Target, a DUF6385 domain-containing protein from Bacillales: MLGATITTGTLSSVTAISQKSFLEQETLGITTADALTPLSPVTTSILGLYSFFVYNSGTNPVNTQVEVSADGTHYFVDTISIDPLAAGSVDVLVPARFLKYTRLSYSSTTPGSPSTIDVIVNAQGT

Starting antibody Fv, numbered sequentially along each chain: VH: QVQLQESGPGLVKPSETLSLTCTVSGGSSFDRGSFLGWIRQPPGKGLEWIGSIVSAVFIFYNPSLKSRVTISVDTSKNQFSLKMNSMTAADTAVYYCARQDPEPYGSGRFRFLFPFDYWGQGTLVTVSS VL: QSALTQPPSVSGAPGQRVAISCTGSSANIGAGSLVHWYQQLPRTAPKLLIYGADKRASGVPDRFSGSQSGTSASLVITGLQPEDEADYFCQSNRDTPFALVFGTGTKVTVL

Modelled complex:
Amino acid sequence: MLGATITTGTLSSVTAISQKSFLEQETLGITTADALTPLSPVTTSILGLYSFFVYNSGTNPVNTQVEVSADGTHYFVDTISIDPLAAGSVDVLVPARFLKYTRLSYSSTTPGSPSTIDVIVNAQGT
Amino acid sequence: QVQLQESGPGLVKPSETLSLTCTVSGGSSFDRGSFLGWIRQPPGKGLEWIGSIVSAVFIFYNPSLKSRVTISVDTSKNQFSLKMNSMTAADTAVYYCARQDPEPYGSGRFRFLFPFDYWGQGTLVTVSS
Amino acid sequence: QSALTQPPSVSGAPGQRVAISCTGSSANIGAGSLVHWYQQLPRTAPKLLIYGADKRASGVPDRFSGSQSGTSASLVITGLQPEDEADYFCQSNRDTPFALVFGTGTKVTVL
Repeated sequence: MLGATITTGTLSSVTAISQKSFLEQETLGITTADALTPLSPVTTSILGLYSFFVYNSGTNPVNTQVEVSADGTHYFVDTISIDPLAAGSVDVLVPARFLKYTRLSYSSTTPGSPSTIDVIVNAQGT
Repeated sequence: QVQLQESGPGLVKPSETLSLTCTVSGGSSFDRGSFLGWIRQPPGKGLEWIGSIVSAVFIFYNPSLKSRVTISVDTSKNQFSLKMNSMTAADTAVYYCARQDPEPYGSGRFRFLFPFDYWGQGTLVTVSS
Repeated sequence: QSALTQPPSVSGAPGQRVAISCTGSSANIGAGSLVHWYQQLPRTAPKLLIYGADKRASGVPDRFSGSQSGTSASLVITGLQPEDEADYFCQSNRDTPFALVFGTGTKVTVL
């Protein structure tokens, strides 16, 4: 079961004169698998600053990557560093390319050794 | 070198709202690589995490305080703010802002372990009628 | 919200070894969340001492060491010196709900 504390993935008046969030979505308590597994894609056809927060709350390392697609079917890796995310650590992943669809994919680094991750996607206007 | 300075009132009346500001200087401006937190310490007691903002966009709150706390950032002023509603005598404490810089390890990636390696001096907030 | 439990105080003579425990649960330390340690001298802000369970922050003497196993962590000070008299706090994060949690604090007294 995903740990479903749902924060509304909507625009919020966050703060500062120049910042607006127009998307925030959470997927909490994901159990990783050996196979590379994508989360549901975000439609990134609206220009903005997109970020993926990934927290490894479990005990084993996790591979993560951001993937982009023009058609929603064929995905290419955008973020290229593959150093595993250790237990208790957070990565924030910022895509370099802007295509229509963007998603996070994850896998257990060590076969048979799952972990638990939380993923939050945020987008802000320029 | 990163420096943090808390500012705001030292005295707040019961039921009113505390508003504190942390100004960050001597390092990178607030960006995707920043992790900032508010921590408080009642006199003679331990530390309590209030909330944090990661990469200027991801906000997390202590669940026990979440209903009355708002954290925000003004990137143009390098300021990090706390508002806490419905103050009581139990909220009398030294309030600290604190920061962790990430370990960069690739294009578009920022890694955090959640230690606070830069702290402000703290500001005492007293809740009294 | 559960704090990480530390002994309220420990003491030692100069040159001795003291250890400070930090006890959590399966929801934080036992889930793999790494423990950080802070030193707080009187009337000052906390200062990062150990991070990532066992890594010393810049400028921290090697007489300070950390470790973590199961649901607990430990800070050890060998060769205890008068300037080590301070409050020490552990800190971790936890699984669900996500939060940063501090330990209850330990006063180290140098005799």

All structures and outcomes here were predicted computationally, and no binding was measured.

## Trial 1

Heavy-chain F110Y with light-chain D95H gave a better predicted binder, and both were kept. Y110 retained the backbone hydrogen bond with target V92 and added packing against it. H95 hydrogen-bonded to target S57, as aspartate had, but also packed against S57 and T116.

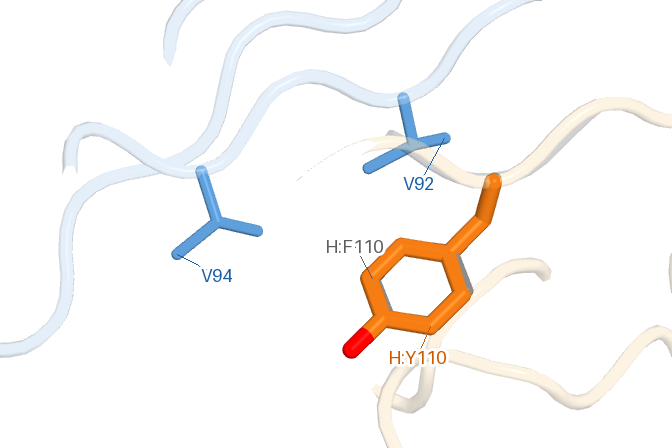
Heavy-chain F110Y near target V92 and V94, with the old side chain gray, the new orange and the target blue. Dashes in these pictures mark polar contacts in a single prediction; the text follows the consensus of the predictions, so the two can differ.

## Trial 2

Light-chain L34A/N93A was expected to be a much weaker binder and was dropped. L34 had only grazed target A87, and N93 target Y55 and G88. These light contacts did not explain the loss, and the variant could not be placed reliably.

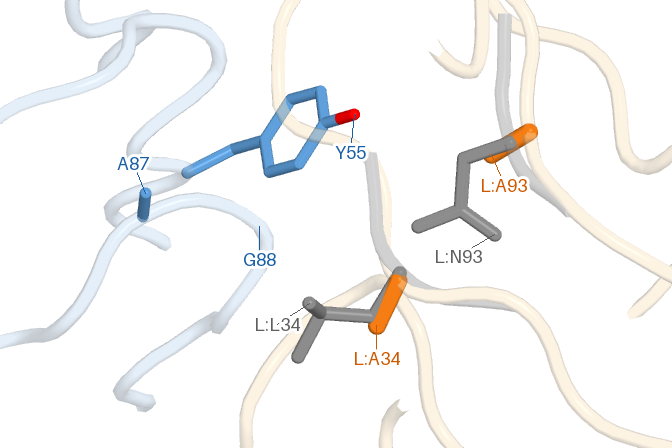
Light-chain L34A/N93A, overlaid on the earlier pose, near target Y55, A87 and G88.

## Trial 3

Heavy-chain V57T/Y105N was a poorer predicted binder. T57 lost most of valine's packing on target N122. N105 only brushed target D83, whereas tyrosine had hydrogen-bonded to S81 and the D83 backbone and packed on D91. The pose also shifted.

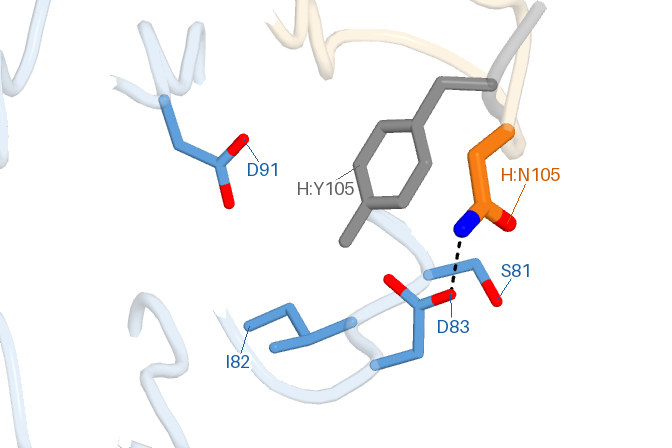
Heavy-chain Y105N near target S81, D83 and D91.

## Trial 4

Light-chain S33Y/H95S was expected to be a stronger binder and became the best design so far. S33 had hardly reached target Y55, but Y33 hydrogen-bonded to the target backbone at S57 and G58 and lay against A87 and G88. That added reach plausibly outweighed the packing lost at position 95, where serine kept only the bond to the target S57 backbone.

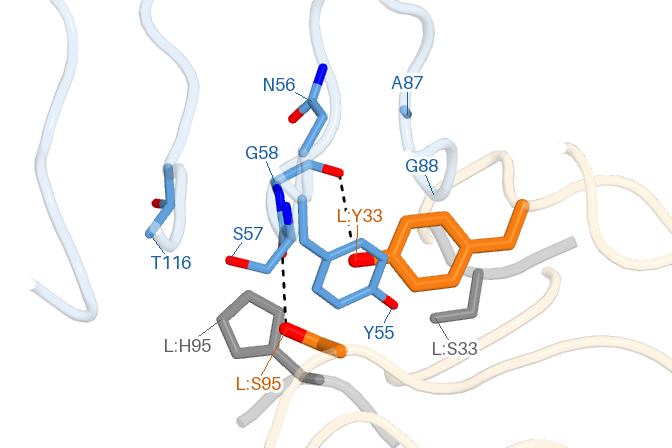
Light-chain S33Y/H95S near target S57, G58, A87 and G88.

## Trial 5

Heavy-chain R32N/F60P with light-chain S95T made a far poorer predicted binder. R32 had packed on target V94, F60 on target F53 and I120, and S95 had bonded to the target S57 backbone. Proline may have distorted the CDR-H2 strand, but no dependable pose emerged to show it.

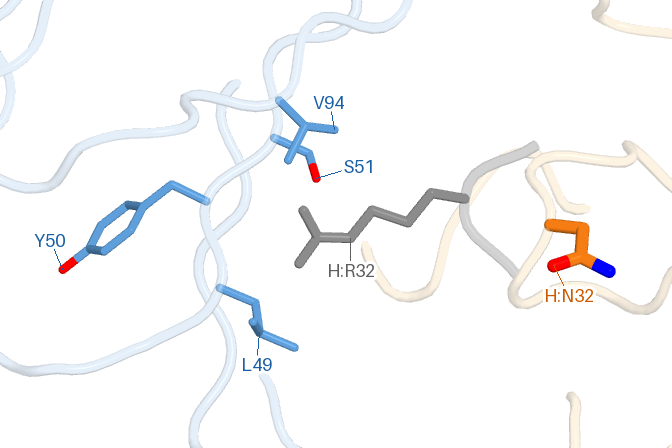
Heavy-chain R32N, overlaid on the earlier pose, near target S51 and V94.

## Trial 6

Heavy-chain Q100E/G106S with light-chain T96S yielded a better predicted binder, and all three were carried forward. None of the new residues touched the target consistently, and of the old ones only T96 had grazed it, at S57. The benefit may have been indirect, since heavy-chain R109 and R111 both gained salt bridges to target D83.

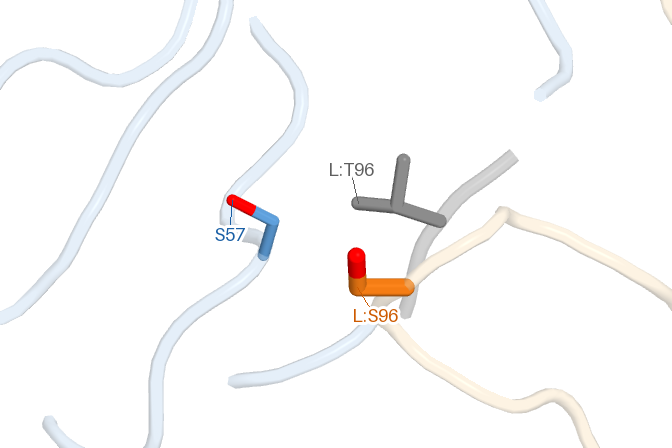
Light-chain T96S near target S57.

## Trial 7

Heavy-chain F60T/F112T was expected to be a far weaker binder, and its pose was uncertain. F60 had no stable contact in the best design so far, while F112 paired with the target V90 backbone and covered V90 and V92. Threonine was probably too small for that hydrophobic patch, though neither substitution was tested alone.

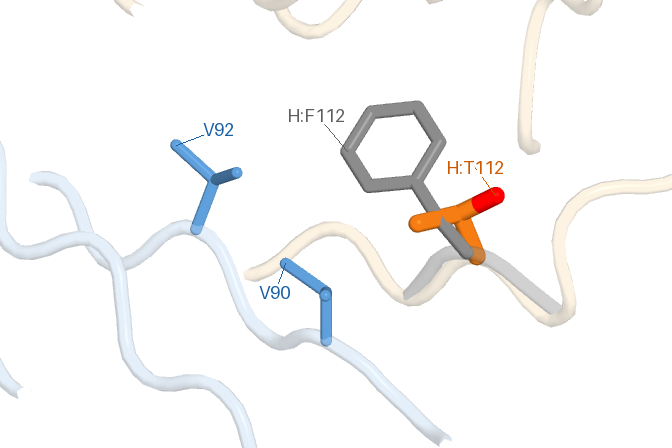
Heavy-chain F112T near target V90 and V92.

## Trial 8

Heavy-chain V57I/Y105L with light-chain N93A was a much poorer predicted binder. I57 preserved packing on target N122 and Q124. However, L105 and A93 lacked the polar groups that had bonded to the target backbone at I82 and G88, respectively. The antibody shifted and lost its salt bridges to target D83.

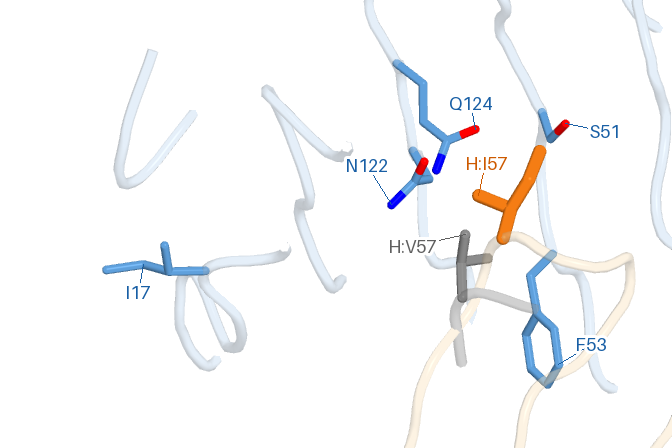
Heavy-chain V57I near target N122 and Q124.

## Trial 9

Heavy-chain A56Y/V57S was expected to be a weaker binder. Neither residue at position 56 engaged the target steadily. S57 merely skimmed target N122 where valine had packed on N122 and Q124, suggesting that lost bulk mattered.

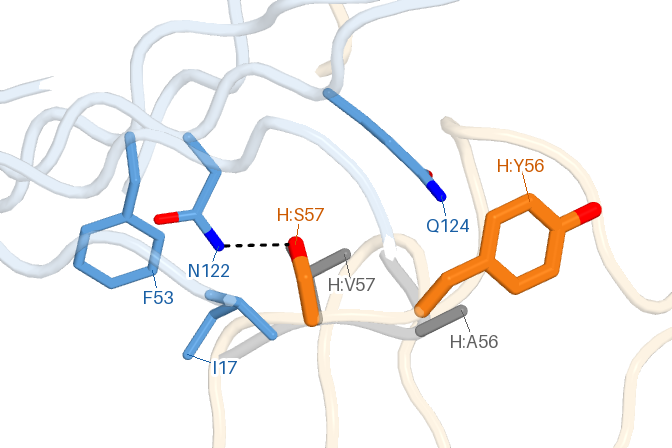
Heavy-chain A56Y/V57S near target N122 and Q124.

## Trial 10

Heavy-chain R109K/Y110I with light-chain R94I gave a poorer predicted binder. K109 formed a salt bridge with target D91 instead of D83, and heavy-chain R111 lost its D83 bridge too. I110 kept the backbone pairing but no longer packed on target V94, while I94 lost the backbone-mediated bond to target Y55.

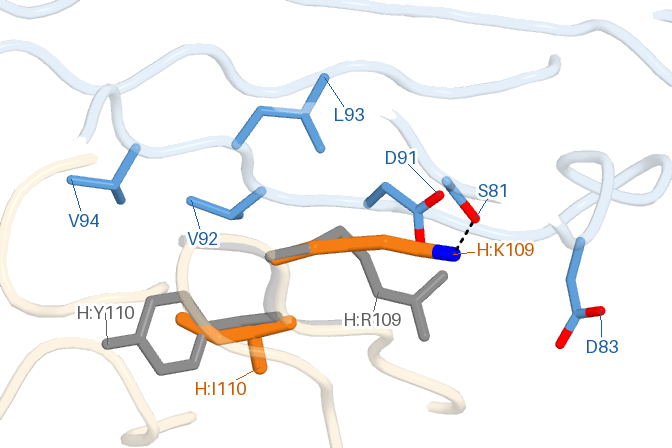
Heavy-chain R109K/Y110I near target D83, D91, V92 and V94.

## Trial 11

Heavy-chain I59T/R109S was expected to be a much weaker binder. Position 59 made no lasting contact either way. S109 reached the target V94 backbone but gave up arginine's contacts with target S81, D83 and D91. A short, neutral side chain probably suited this acidic patch badly.

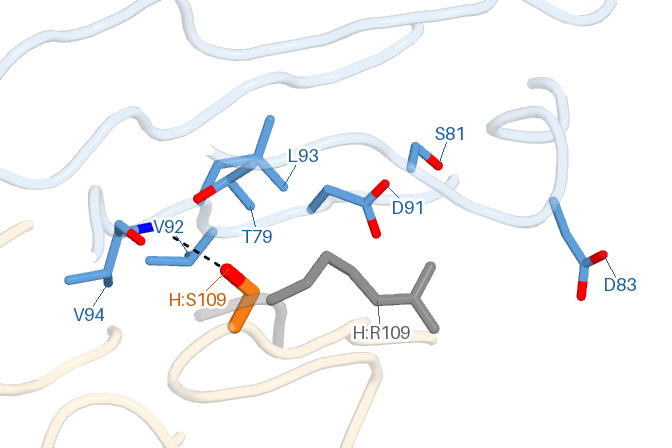
Heavy-chain R109S near target S81, D83, D91 and V94.

## Trial 12

Heavy-chain R32V/Y105T with light-chain Y33W produced a poorer predicted binder. V32 still packed on target V94 but lost the hydrogen bond to target S51, and T105 let go of target I82 and D83. In a shifted pose, W33 contacted target Y55 and V90, abandoning tyrosine's bonds to the S57 and G58 backbone.

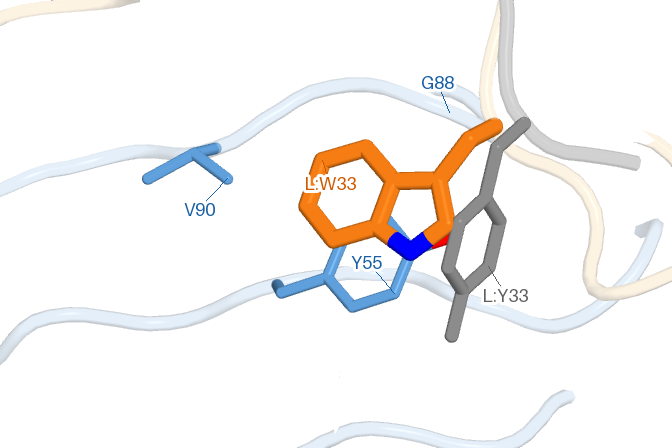
Light-chain Y33W near target Y55, G88 and V90, with the old binder overlaid on the new pose.

## Trial 13

Heavy-chain I59S/Y61F was a comparable predicted binder and was not kept. Neither position held a steady target contact before or after, consistent with the unchanged outcome.

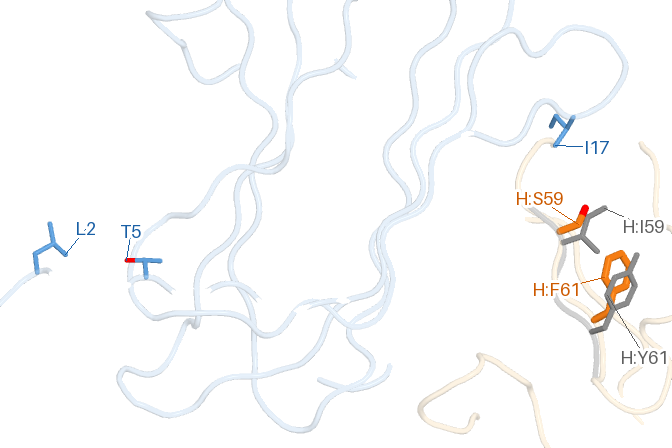
Heavy-chain I59S/Y61F with target L2, T5 and I17.

## Trial 14

Heavy-chain I59M/R111I was a far poorer predicted binder. R111 had formed salt bridges to target D83 and D91, hydrogen-bonded to S81 and the D83 and P84 backbone, and packed on L85. I111 only brushed target V90 and D91. The pose moved, and new backbone bonds from M59 to target T15 and A16 apparently could not compensate.

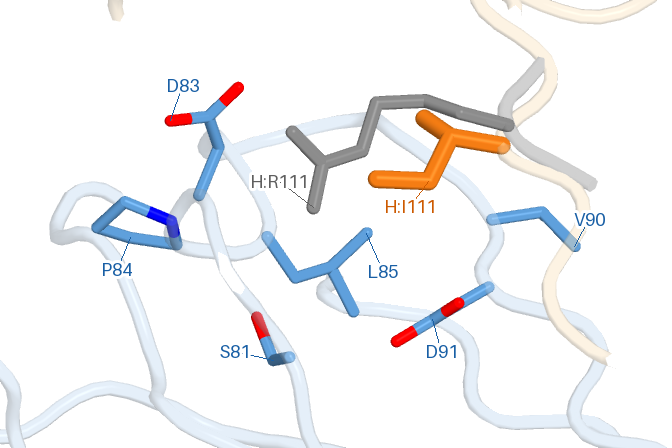
Heavy-chain R111I near target D83, P84, L85 and D91.

## Trial 15

Heavy-chain V54I/Y105V with light-chain P97R was expected to be a stronger binder and became the best design so far. R97 packed on target L28, where proline had made no stable contact. I54 loosened against target F53, and V105 lost the bond to target I82 but kept packing on D83. Heavy-chain R109 traded its salt bridge with target D83 for one with D91 and reached T64. No single substitution could be credited.

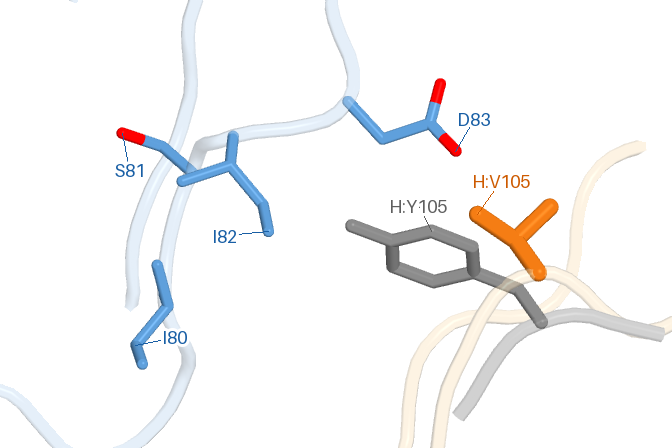
Heavy-chain Y105V near target I82 and D83.

## Trial 16

Heavy-chain R32A/R109Y gave a poorer predicted binder. A32 lost the bond to target S51 and most packing on V94. Y109 packed on target S81 and D91 and hydrogen-bonded to D91, but lacked arginine's salt bridge and its bonds to target T64 and I80.

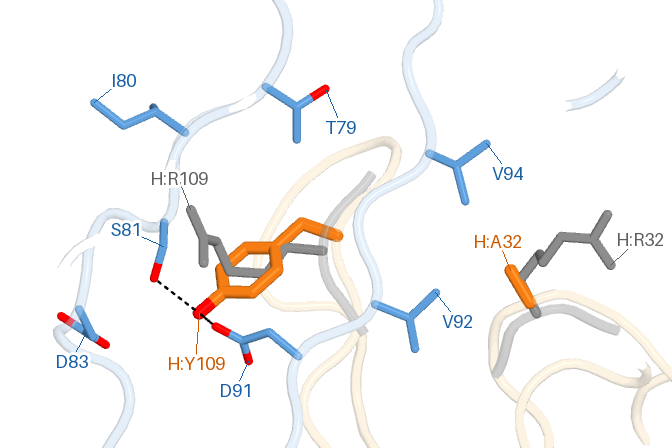
Heavy-chain R32A/R109Y near target I80, S81, D91 and V94.

## Trial 17

Heavy-chain R109D with light-chain F98M was expected to be a far weaker binder. M98 packed on target Y55 as phenylalanine had. D109 bonded to the target V94 backbone but lost target T64, I80 and D91, making charge reversal beside the acidic patch the likelier cause.

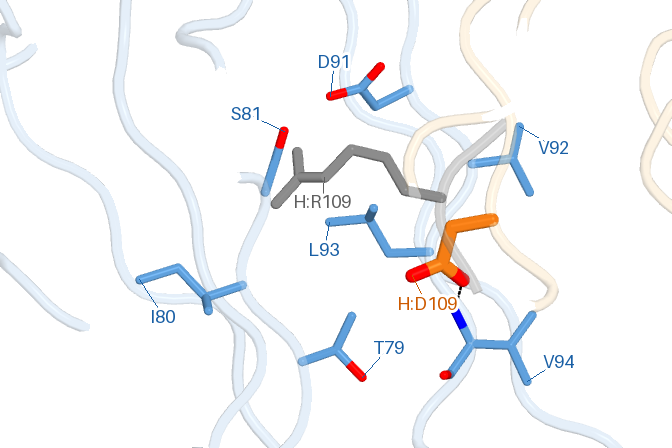
Heavy-chain R109D near target I80, D91 and V94.

## Final design

The best design overall came from trial 15 and was a far better predicted binder than the start. It carried heavy-chain V54I/Q100E/Y105V/G106S/F110Y and light-chain S33Y/D95S/T96S/P97R.

Final sequence: VH: QVQLQESGPGLVKPSETLSLTCTVSGGSSFDRGSFLGWIRQPPGKGLEWIGSIISAVFIFYNPSLKSRVTISVDTSKNQFSLKMNSMTAADTAVYYCAREDPEPVSSGRYRFLFPFDYWGQGTLVTVSS VL: QSALTQPPSVSGAPGQRVAISCTGSSANIGAGYLVHWYQQLPRTAPKLLIYGADKRASGVPDRFSGSQSGTSASLVITGLQPEDEADYFCQSNRSSRFALVFGTGTKVTVL

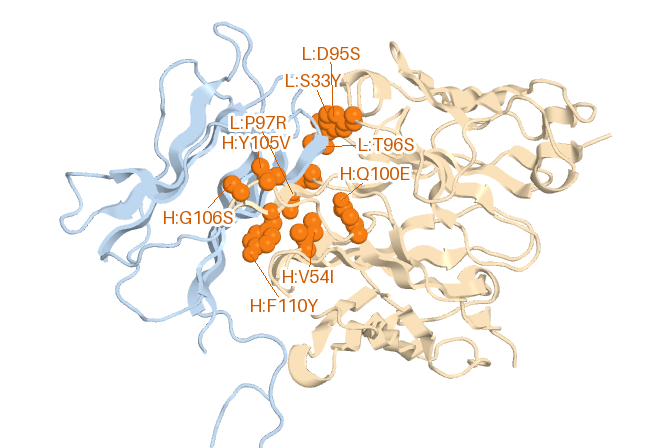
The final complex, with the target pale blue, the binder pale orange and side chains differing from the start as orange spheres.

## What the predictions favored

The predictions favored a CDR-H3 whose backbone at heavy-chain 108, 110 and 112 paired with target V94, V92 and V90, with aromatic Y110 and F112 covering those valines. Arginines were preferred at heavy-chain 109 and 111, facing target D83 and D91. Every variant replacing either fared worse, though always alongside other substitutions.

On the flanks, hydrophobic heavy-chain V57, F58 and F60 covered the surface around target F53, I120 and N122, while heavy-chain R32 reached target S51 and V94. Light-chain Y33 and N93 offered polar groups to the target backbone at S57, G58 and G88, and light-chain R97 and F98 packed on target L28 and Y55.

The predictions argued against short or acidic residues at heavy-chain 109, removing the charge at heavy-chain 111, small polar residues at heavy-chain 57, 105 or 112, and alanine at light-chain 93.